Designing a minibinder against the RNA polymerase subunit Rpo8

The binder covers a stretch of β-strands and a neighboring loop on Rpo8, a DNA-directed RNA polymerase subunit from a Thermoprotei archaeon. The strands mix nonpolar and charged side chains, and the loop presents a tyrosine. The binder itself is a helical protein of 76 residues.

Target sequence: MSIRVKCSVKDMQRSYIPNVYIAEMDCGDVRIKMDIHEEVRTFDPGDDVAVVISKEVPSYKEGVDYVATGYVVTFRDLENSRRKMIVSLWGFVVVMEAPSELFTEFSPMDKVYMKISKE

Starting binder: MEERREELIRRIRELVEEADPEELKKMSEKQLEKLYNAFLIALENPRSIDKLLKIMDDDYELLRIIVRFKVKKGIR

Predicted starting complex, target first:
């Protein structure tokens, strides 16, 4: 079971953690904010990317795609039937804001994989 | 007040290992006060941590640390 969205990388700012950036992505009615370490960063502002969050191991191109594993931490309800899903990738954070129905197959403590591929 | 910032950093590091010194050194006094108070609450009442995440929602740097704590401690 997976979430698949096409995103434009809008911003990349330095985190307080050395060598880590905070990326912001606009995916239409989905918005993503995430930590990414410089050593595994495969995209830049202005790039279009495909983002997958899956409970199963995704196919990917080693050395090309960004892939990480982690867990759903919690959800935060928002107005207009939207939610934020907060994911931890071993201490790095992903916040995905979307219509709540996008997340119906996900629960706190689910193990997930995140893949980001350049388009 | 650099002395207050250094005292807050010291106190936070005594409470939790999840707060990286490099992150703490970049925080304002207000961020450190908020984080310190959040950890005091979370250690006393772990069930409150999801409410603390809501309060931290507009400060990604603080949000990250609270999330790291929740995951490492296995708090549901």
């Amino acid at each position: 079971m997976s979430i698949r969205v096409k995103c434009s990388v809008k911003d990349m700012q330095r985190s307080y953690i050395p060598n880590v950036y905070i990326a912001e992505m606009d995916c239409g009615d989905v918005r993503i904010k995430m930590d990414i370490h410089e050593e595994v960063r495969t995209f830049d502002p202005g790039d279009d990317v495909a983002v997958v969050i899956s409970k199963e191991v995704p196919s990917y191109k080693e050395g090309v795609d960004y892939v990480a594993t982690g867990y759903v931490v919690t959800f935060r309800d928002l107005e207009n039937s939207r939610r934020k899903m907060i994911v931890s990738l071993w201490g790095f954070v992903v916040v995905m804001e979307a219509p709540s129905e996008l997340f119906t197959e996900f629960s706190p403590m689910d193990k997930v994989y995140m893949k980001i591929s350049k388009e | 007040m650099e002395e207050r910032r250094e005292e807050l950093i010291r106190r936070i590091r005594e409470l939790v290992e999840e707060a990286d010194p490099e992150e703490l050194k970049k925080m304002s006094e207000k961020q450190l006060e908020k984080l310190y108070n959040a950890f005091l609450i979370a250690l006393e009442n772990p069930r409150s941590i999801d409410k603390l995440l809501k309060i931290m929602d507009d400060d990604y740097e603080l949000l990250r640390i609270i999330v790291r704590f929740k995951v490492k401690k296995g708090i549901r």

Every structure and binding effect described here is predicted by computer, and none has been measured. Each mutant is compared with the parent sequence, meaning the best design so far. Mutations always refer to the binder, and target residues are identified as such.

1. What happens when Q31V and Y60N are made together? Q31 in helix 3 hydrogen-bonds to target Y16. Y60 in helix 5 lies against target I22, K33, M34, D35 and V93, and hydrogen-bonds to the backbone of the last two. Predicted affinity falls sharply, and the mutant has no reliable placement on the target. Losing so well embedded a ring is a plausible cause, although valine also gives up the glutamine's hydrogen bond.

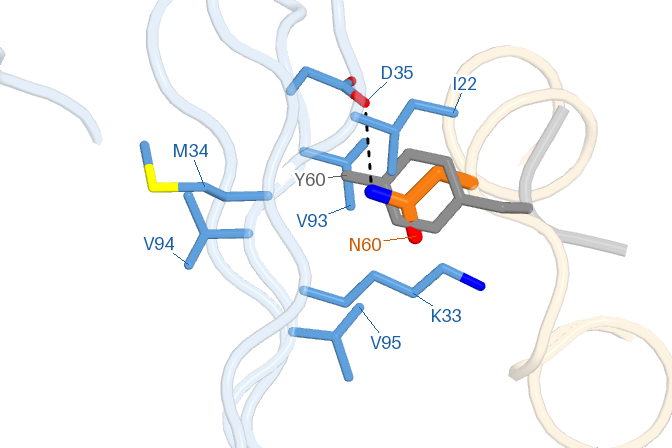
Y60N is shown with the old side chain in gray, the new one in orange, and target residues including I22, D35 and V93 in blue. Only one of the repeated predictions is pictured each time, with dashes for its possible hydrogen bonds; the text goes by what most predictions agree on, which may be fewer bonds.

2. How does M27L with R64N fare? M27, in a loop, touches target Y16, while R64 in helix 5 forms a salt bridge with target D35, hydrogen-bonds to S15 and rests on I17 and V93. This mutant scores far below the parent sequence, and its binding position is uncertain. Asparagine is probably too short to replace arginine and lacks its charge, but either mutation could contribute.

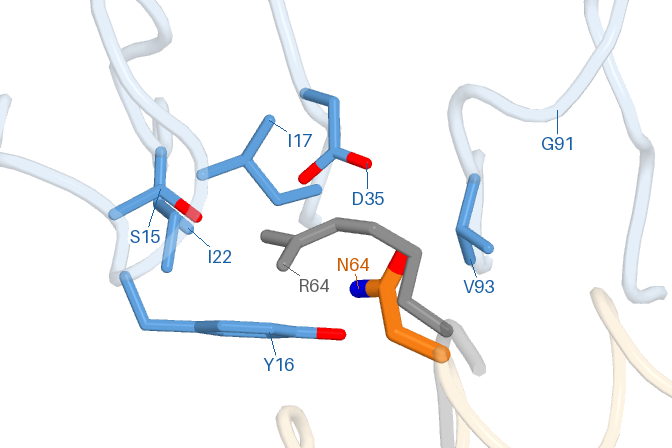
R64N is shown among target S15, I17, D35 and V93.

3. What do D50H and E61L do? D50 in helix 4 only grazes target T74, whereas E61 in helix 5 lies against target Y16 and hydrogen-bonds to its backbone. The result is a large fall in predicted affinity, with no trustworthy model of the complex. Leucine's side chain cannot make that bond, so it is the likelier culprit.

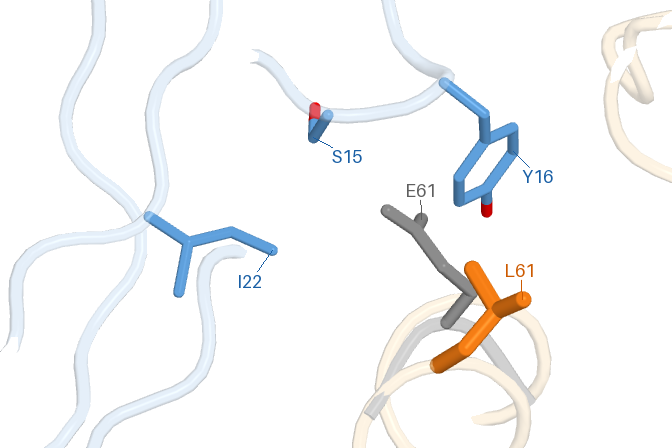
E61L appears beside target S15, Y16 and I22.

4. Where do E23W and K26I, both in helix 2, take the design? E23 touches target Y16 and I17, and K26 meets the same tyrosine and bonds to its backbone. Predicted affinity falls, and no clear binding arrangement emerges. The bulk of tryptophan or the loss of the lysine's hydrogen bond might be responsible.

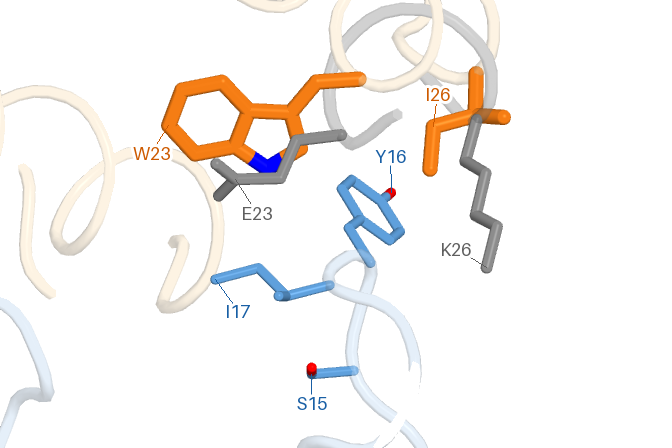
E23W and K26I are drawn with target S15, Y16 and I17.

5. What if E23V is paired with I75F? E23 contacts target Y16 and I17, while I75, in the binder's tail, has no lasting contact. The mutant scores above the parent sequence, and both mutations carry forward. V23 still touches target Y16, and the new phenylalanine reaches target Y71, V73 and M109. Binder K54 and R68 gain hydrogen bonds to target R76 and G91 respectively, while binder R64 and V67 lose their links to target S15 and V73. The added nonpolar packing may explain the gain, though neither mutation is tested alone.

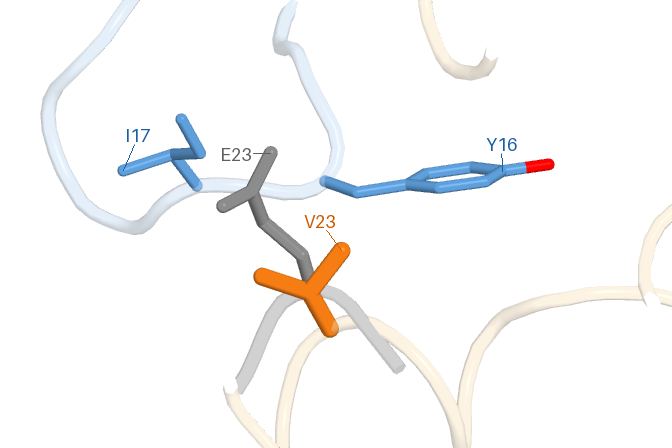
E23V is shown next to target Y16 and I17.

6. Does one hydroxyl, added by F75Y, matter? Binder F75 lies on target Y71, V73 and M109. Predicted affinity falls. The tyrosine keeps only the contact with target M109, and binder E61 parts from target S15. This largely nonpolar patch seems to suit a ring without a polar tip.

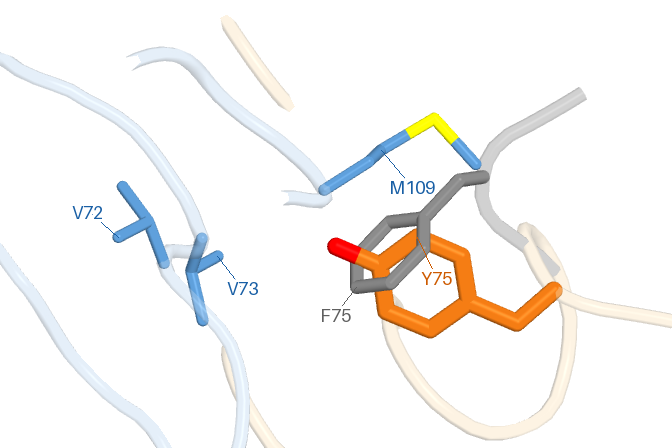
F75Y is shown near target V72, V73 and M109, with the old binder overlaid on the new pose.

7. What does Y60S do by itself? Y60 spans target I22, K33, M34, D35 and V93, combining packing with hydrogen bonds to the backbone. The mutant scores far below the parent sequence and cannot be placed with confidence. This single mutation shows that the position matters, probably because serine leaves most of the ring's space empty.

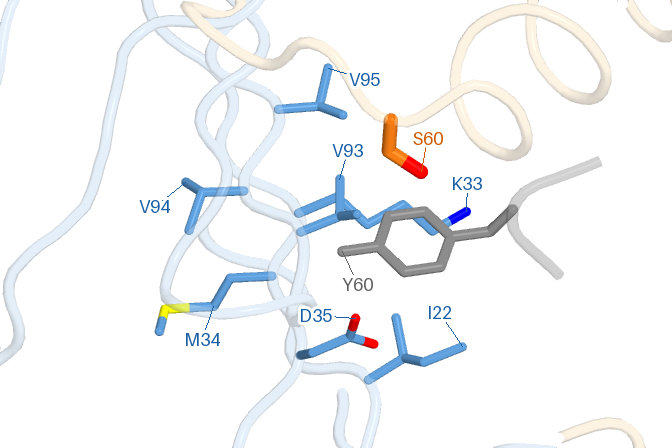
Y60S is overlaid on the earlier design's pose, among target I22, K33, D35 and V93.

8. How does the design respond to E61I? In the parent sequence, E61 touches target S15 and Y16 and bonds to the latter's backbone. Predicted affinity drops steeply, leaving no dependable picture of the contacts. As with leucine earlier, a hydrocarbon side chain apparently cannot stand in for a hydrogen-bonding group at this target loop.

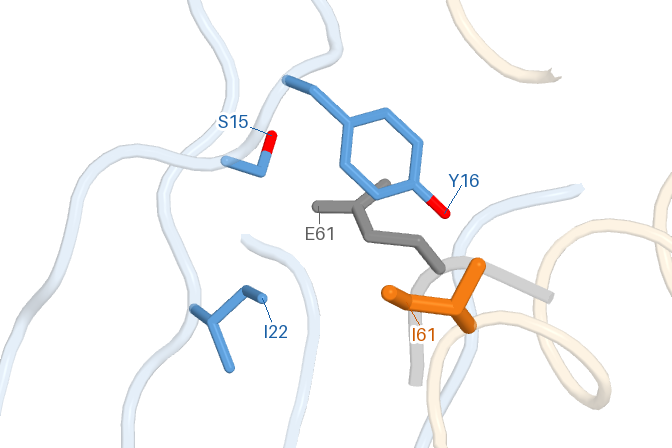
E61I is drawn with target S15, Y16 and I22.

9. What comes of L53M and D57E, two conservative mutations in helix 4? L53 rests on target T74, and D57 only brushes target R76 in the current model. The pair scores far below the parent sequence. Yet M53 adds a contact with target I86, and E57 forms a salt bridge with target R76. Binder K54 does lose its backbone hydrogen bond to that arginine, but the contacts do not readily explain so large a fall.

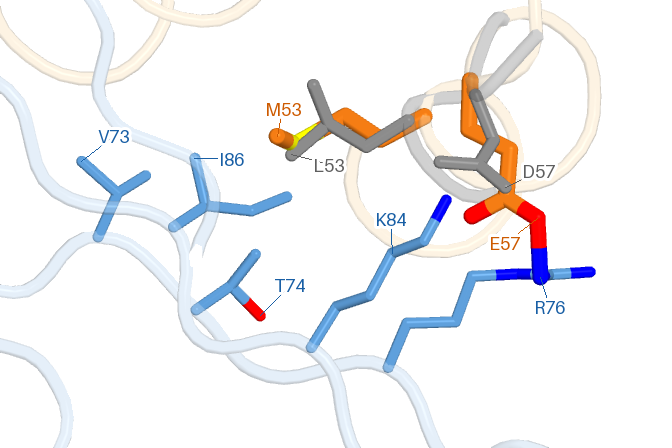
L53M and D57E appear with target T74, R76, K84 and I86.

10. What is the effect of R64I? R64 lies across target I17 and V93 and pairs its charge with target D35. There is a large fall in predicted affinity, and the binder finds no convincing position. Isoleucine is nonpolar and the earlier asparagine is polar, but both are short and neutral, which suggests that this site needs arginine's reach, its charge or both.

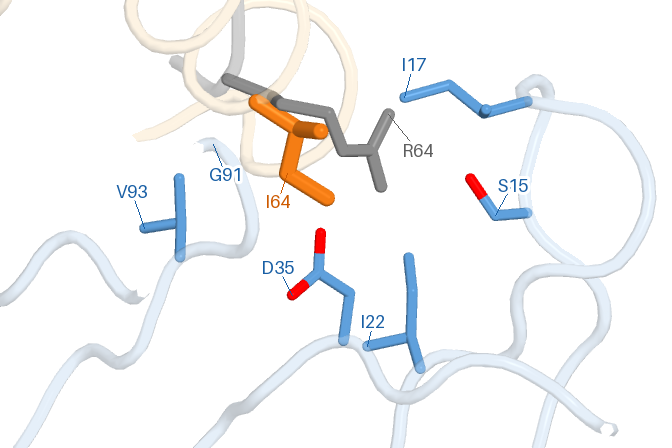
R64I is shown with target I17, I22, D35 and V93.

11. How does V71M in helix 5 compare? The valine makes only glancing contact with target V73 and S88. Predicted affinity rises, and the mutation joins the parent sequence. M71 settles against target Y71 and S88, so its longer, flexible side chain probably fills a gap that valine leaves open.

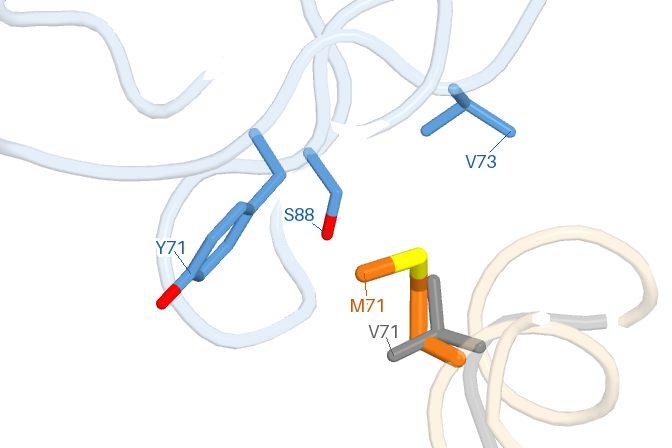
V71M is drawn beside target Y71, V73 and S88.

12. What follows from Y60P with F75L? Y60 occupies its site around target I22, D35 and V93, and binder F75 now touches target V73 and M109. This mutant scores far below the parent sequence, with its placement unresolved. Proline removes the ring and tends to disturb helices, which could be enough to explain the result, so little can be concluded about leucine in the tail.

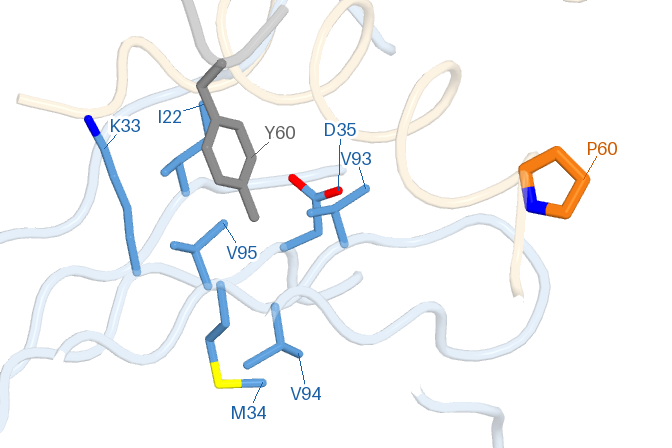
Y60P is overlaid on the earlier design's pose, near target I22, M34, D35 and V93.

13. What about D57V with Y60H? D57 now forms salt bridges with target R76 and K84, while Y60 keeps its packing and its bonds to the backbone of target D35 and V93. Predicted affinity rises, and both mutations are kept. V57 nestles against target R76, K84, I86 and V95. H60 touches target I22, K33 and V93 and hydrogen-bonds to D35. Binder D58 takes up a salt bridge with target K84, and binder L63 meets target V93. Histidine plausibly preserves the role of a hydrogen-bonding ring while valine adds nonpolar contact, but their separate effects are unknown.

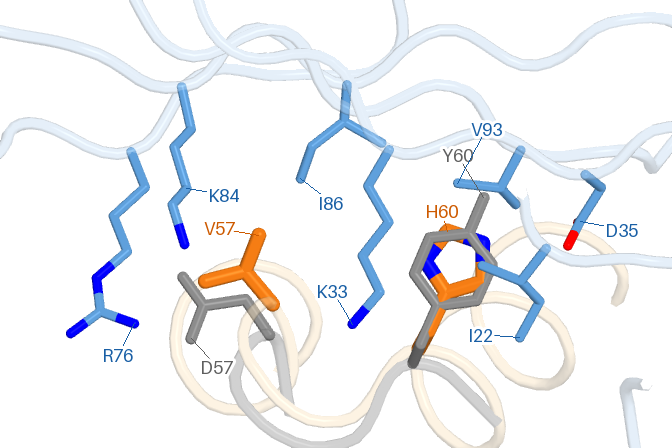
Y60H and D57V are shown with target I22, K33, D35, R76, K84, I86 and V93.

14. Which way do E61Y and K70R move the prediction? E61 contacts target S15 and Y16, with its hydrogen bond to the backbone, and K70 in helix 5 leans on target V73. The mutant scores far below the parent sequence and yields no reliable complex. The result fits a need for glutamate at position 61, although K70R may share the blame.

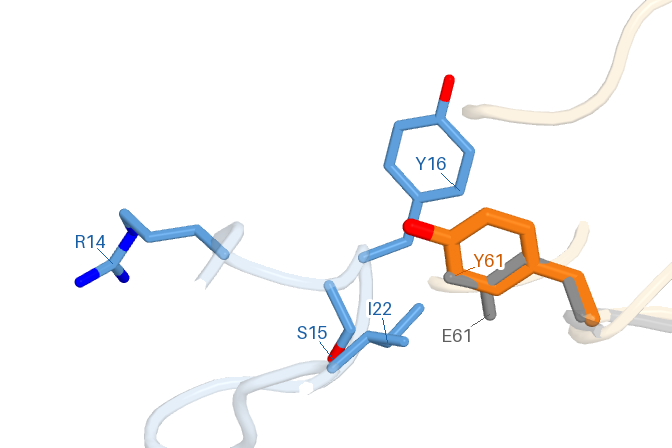
E61Y appears near target R14, S15, Y16 and I22.

15. How do H60E and V67T work out? H60 bonds to target D35 and touches I22, K33 and V93, and V67 in helix 5 also rests on target V93. Predicted affinity falls a long way, and the binding geometry is uncertain. Glutamate would put a negative charge near target D35 in place of a ring, and threonine would bring a hydroxyl to a nonpolar contact. Either could be costly.

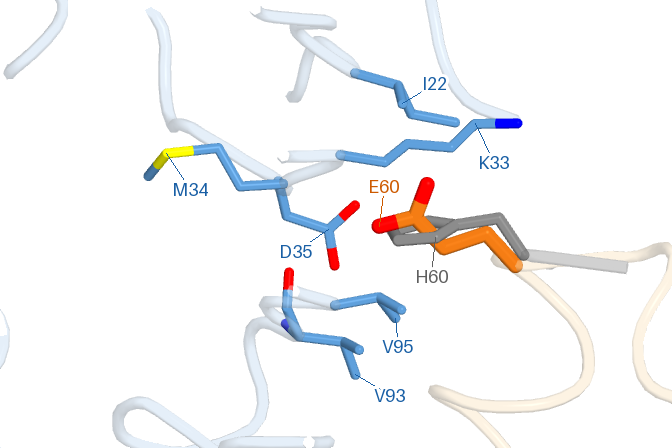
H60E is overlaid on the earlier design's pose, beside target I22, K33, D35 and V93.

16. Does moving a side-chain branch, as L53I does, make a difference? L53 sits against target T74. The mutant scores above the parent sequence and replaces it. I53 touches the same threonine, while binder M71 gains a contact with target M109. A subtle shift in how the helices sit is possible, but the local contacts do not explain the gain.

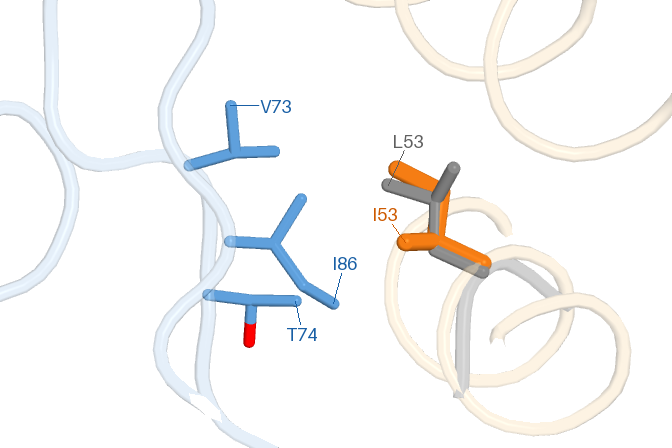
L53I is drawn with target V73, T74 and I86.

17. What do K54R, I65V and R68N do together? K54 in helix 4 touches target T74, F75 and R76, with a backbone hydrogen bond to the last. In helix 5, I65 has no persistent target contact, and R68 bonds to the backbone of target G91. Predicted affinity rises, and all three are retained. R54 keeps the backbone bond and adds a hydrogen bond to target T74, N68 preserves the bond to target G91, and V65 stays off the interface. Binder I53 and L63 also reach target I86. The new bond and packing may be the reason, but no single mutation can be credited.

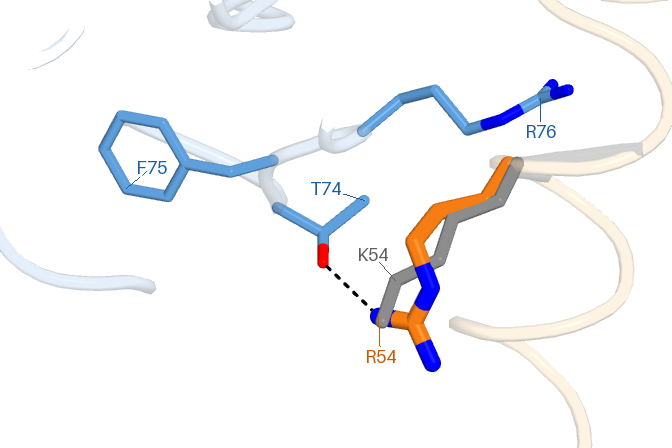
K54R is shown against target T74, F75 and R76.

Mutant 17 is the best design overall, with a confidently modelled interface and a predicted affinity far above that of the start. It carries E23V, L53I, K54R, D57V, Y60H, I65V, R68N, V71M and I75F.

Final binder: MEERREELIRRIRELVEEADPEVLKKMSEKQLEKLYNAFLIALENPRSIDKLIRIMVDDHELLRVIVNFKMKKGFR

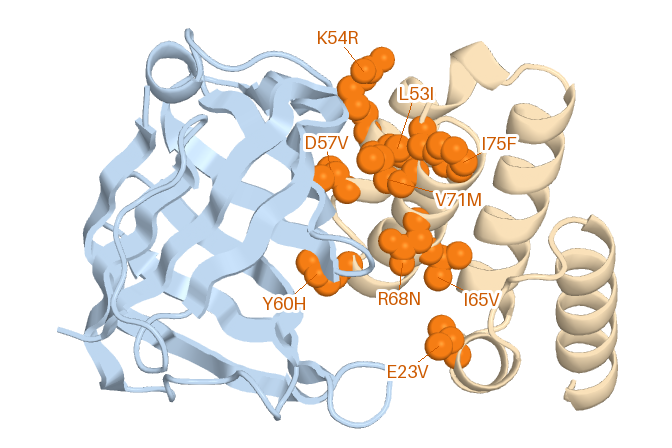
The whole final complex shows the target in pale blue and the binder in pale orange, with orange spheres marking side chains that differ from the start.

The predictions favor a binder anchored by positions 60, 61 and 64 of helix 5. Position 60 suits a ring that can hydrogen-bond, histidine or tyrosine, beside target I22, D35 and V93. Position 61 favors glutamate bonded to the backbone of target Y16, a residue that binder positions 23, 26, 27 and 31 also contact. Position 64 favors arginine paired with target D35.

Around that core, the favored designs lay nonpolar side chains on the target's strands: isoleucine at 53 and valine at 57 near target I86, methionine at 71 against target Y71 and S88, and phenylalanine at 75, although its contacts are not evident in the final model. Binder R54, D58 and N68 add polar links to target T74, K84 and G91 respectively. Of the retained mutations, only V71M and L53I raise predicted affinity as single changes.

The predictions argue against serine at 60, isoleucine at 61 or 64, and tyrosine at 75. With less certainty, because other mutations accompany them, they also disfavor asparagine, proline or glutamate at 60, leucine or tyrosine at 61, asparagine at 64, and the pairs E23W with K26I and L53M with D57E.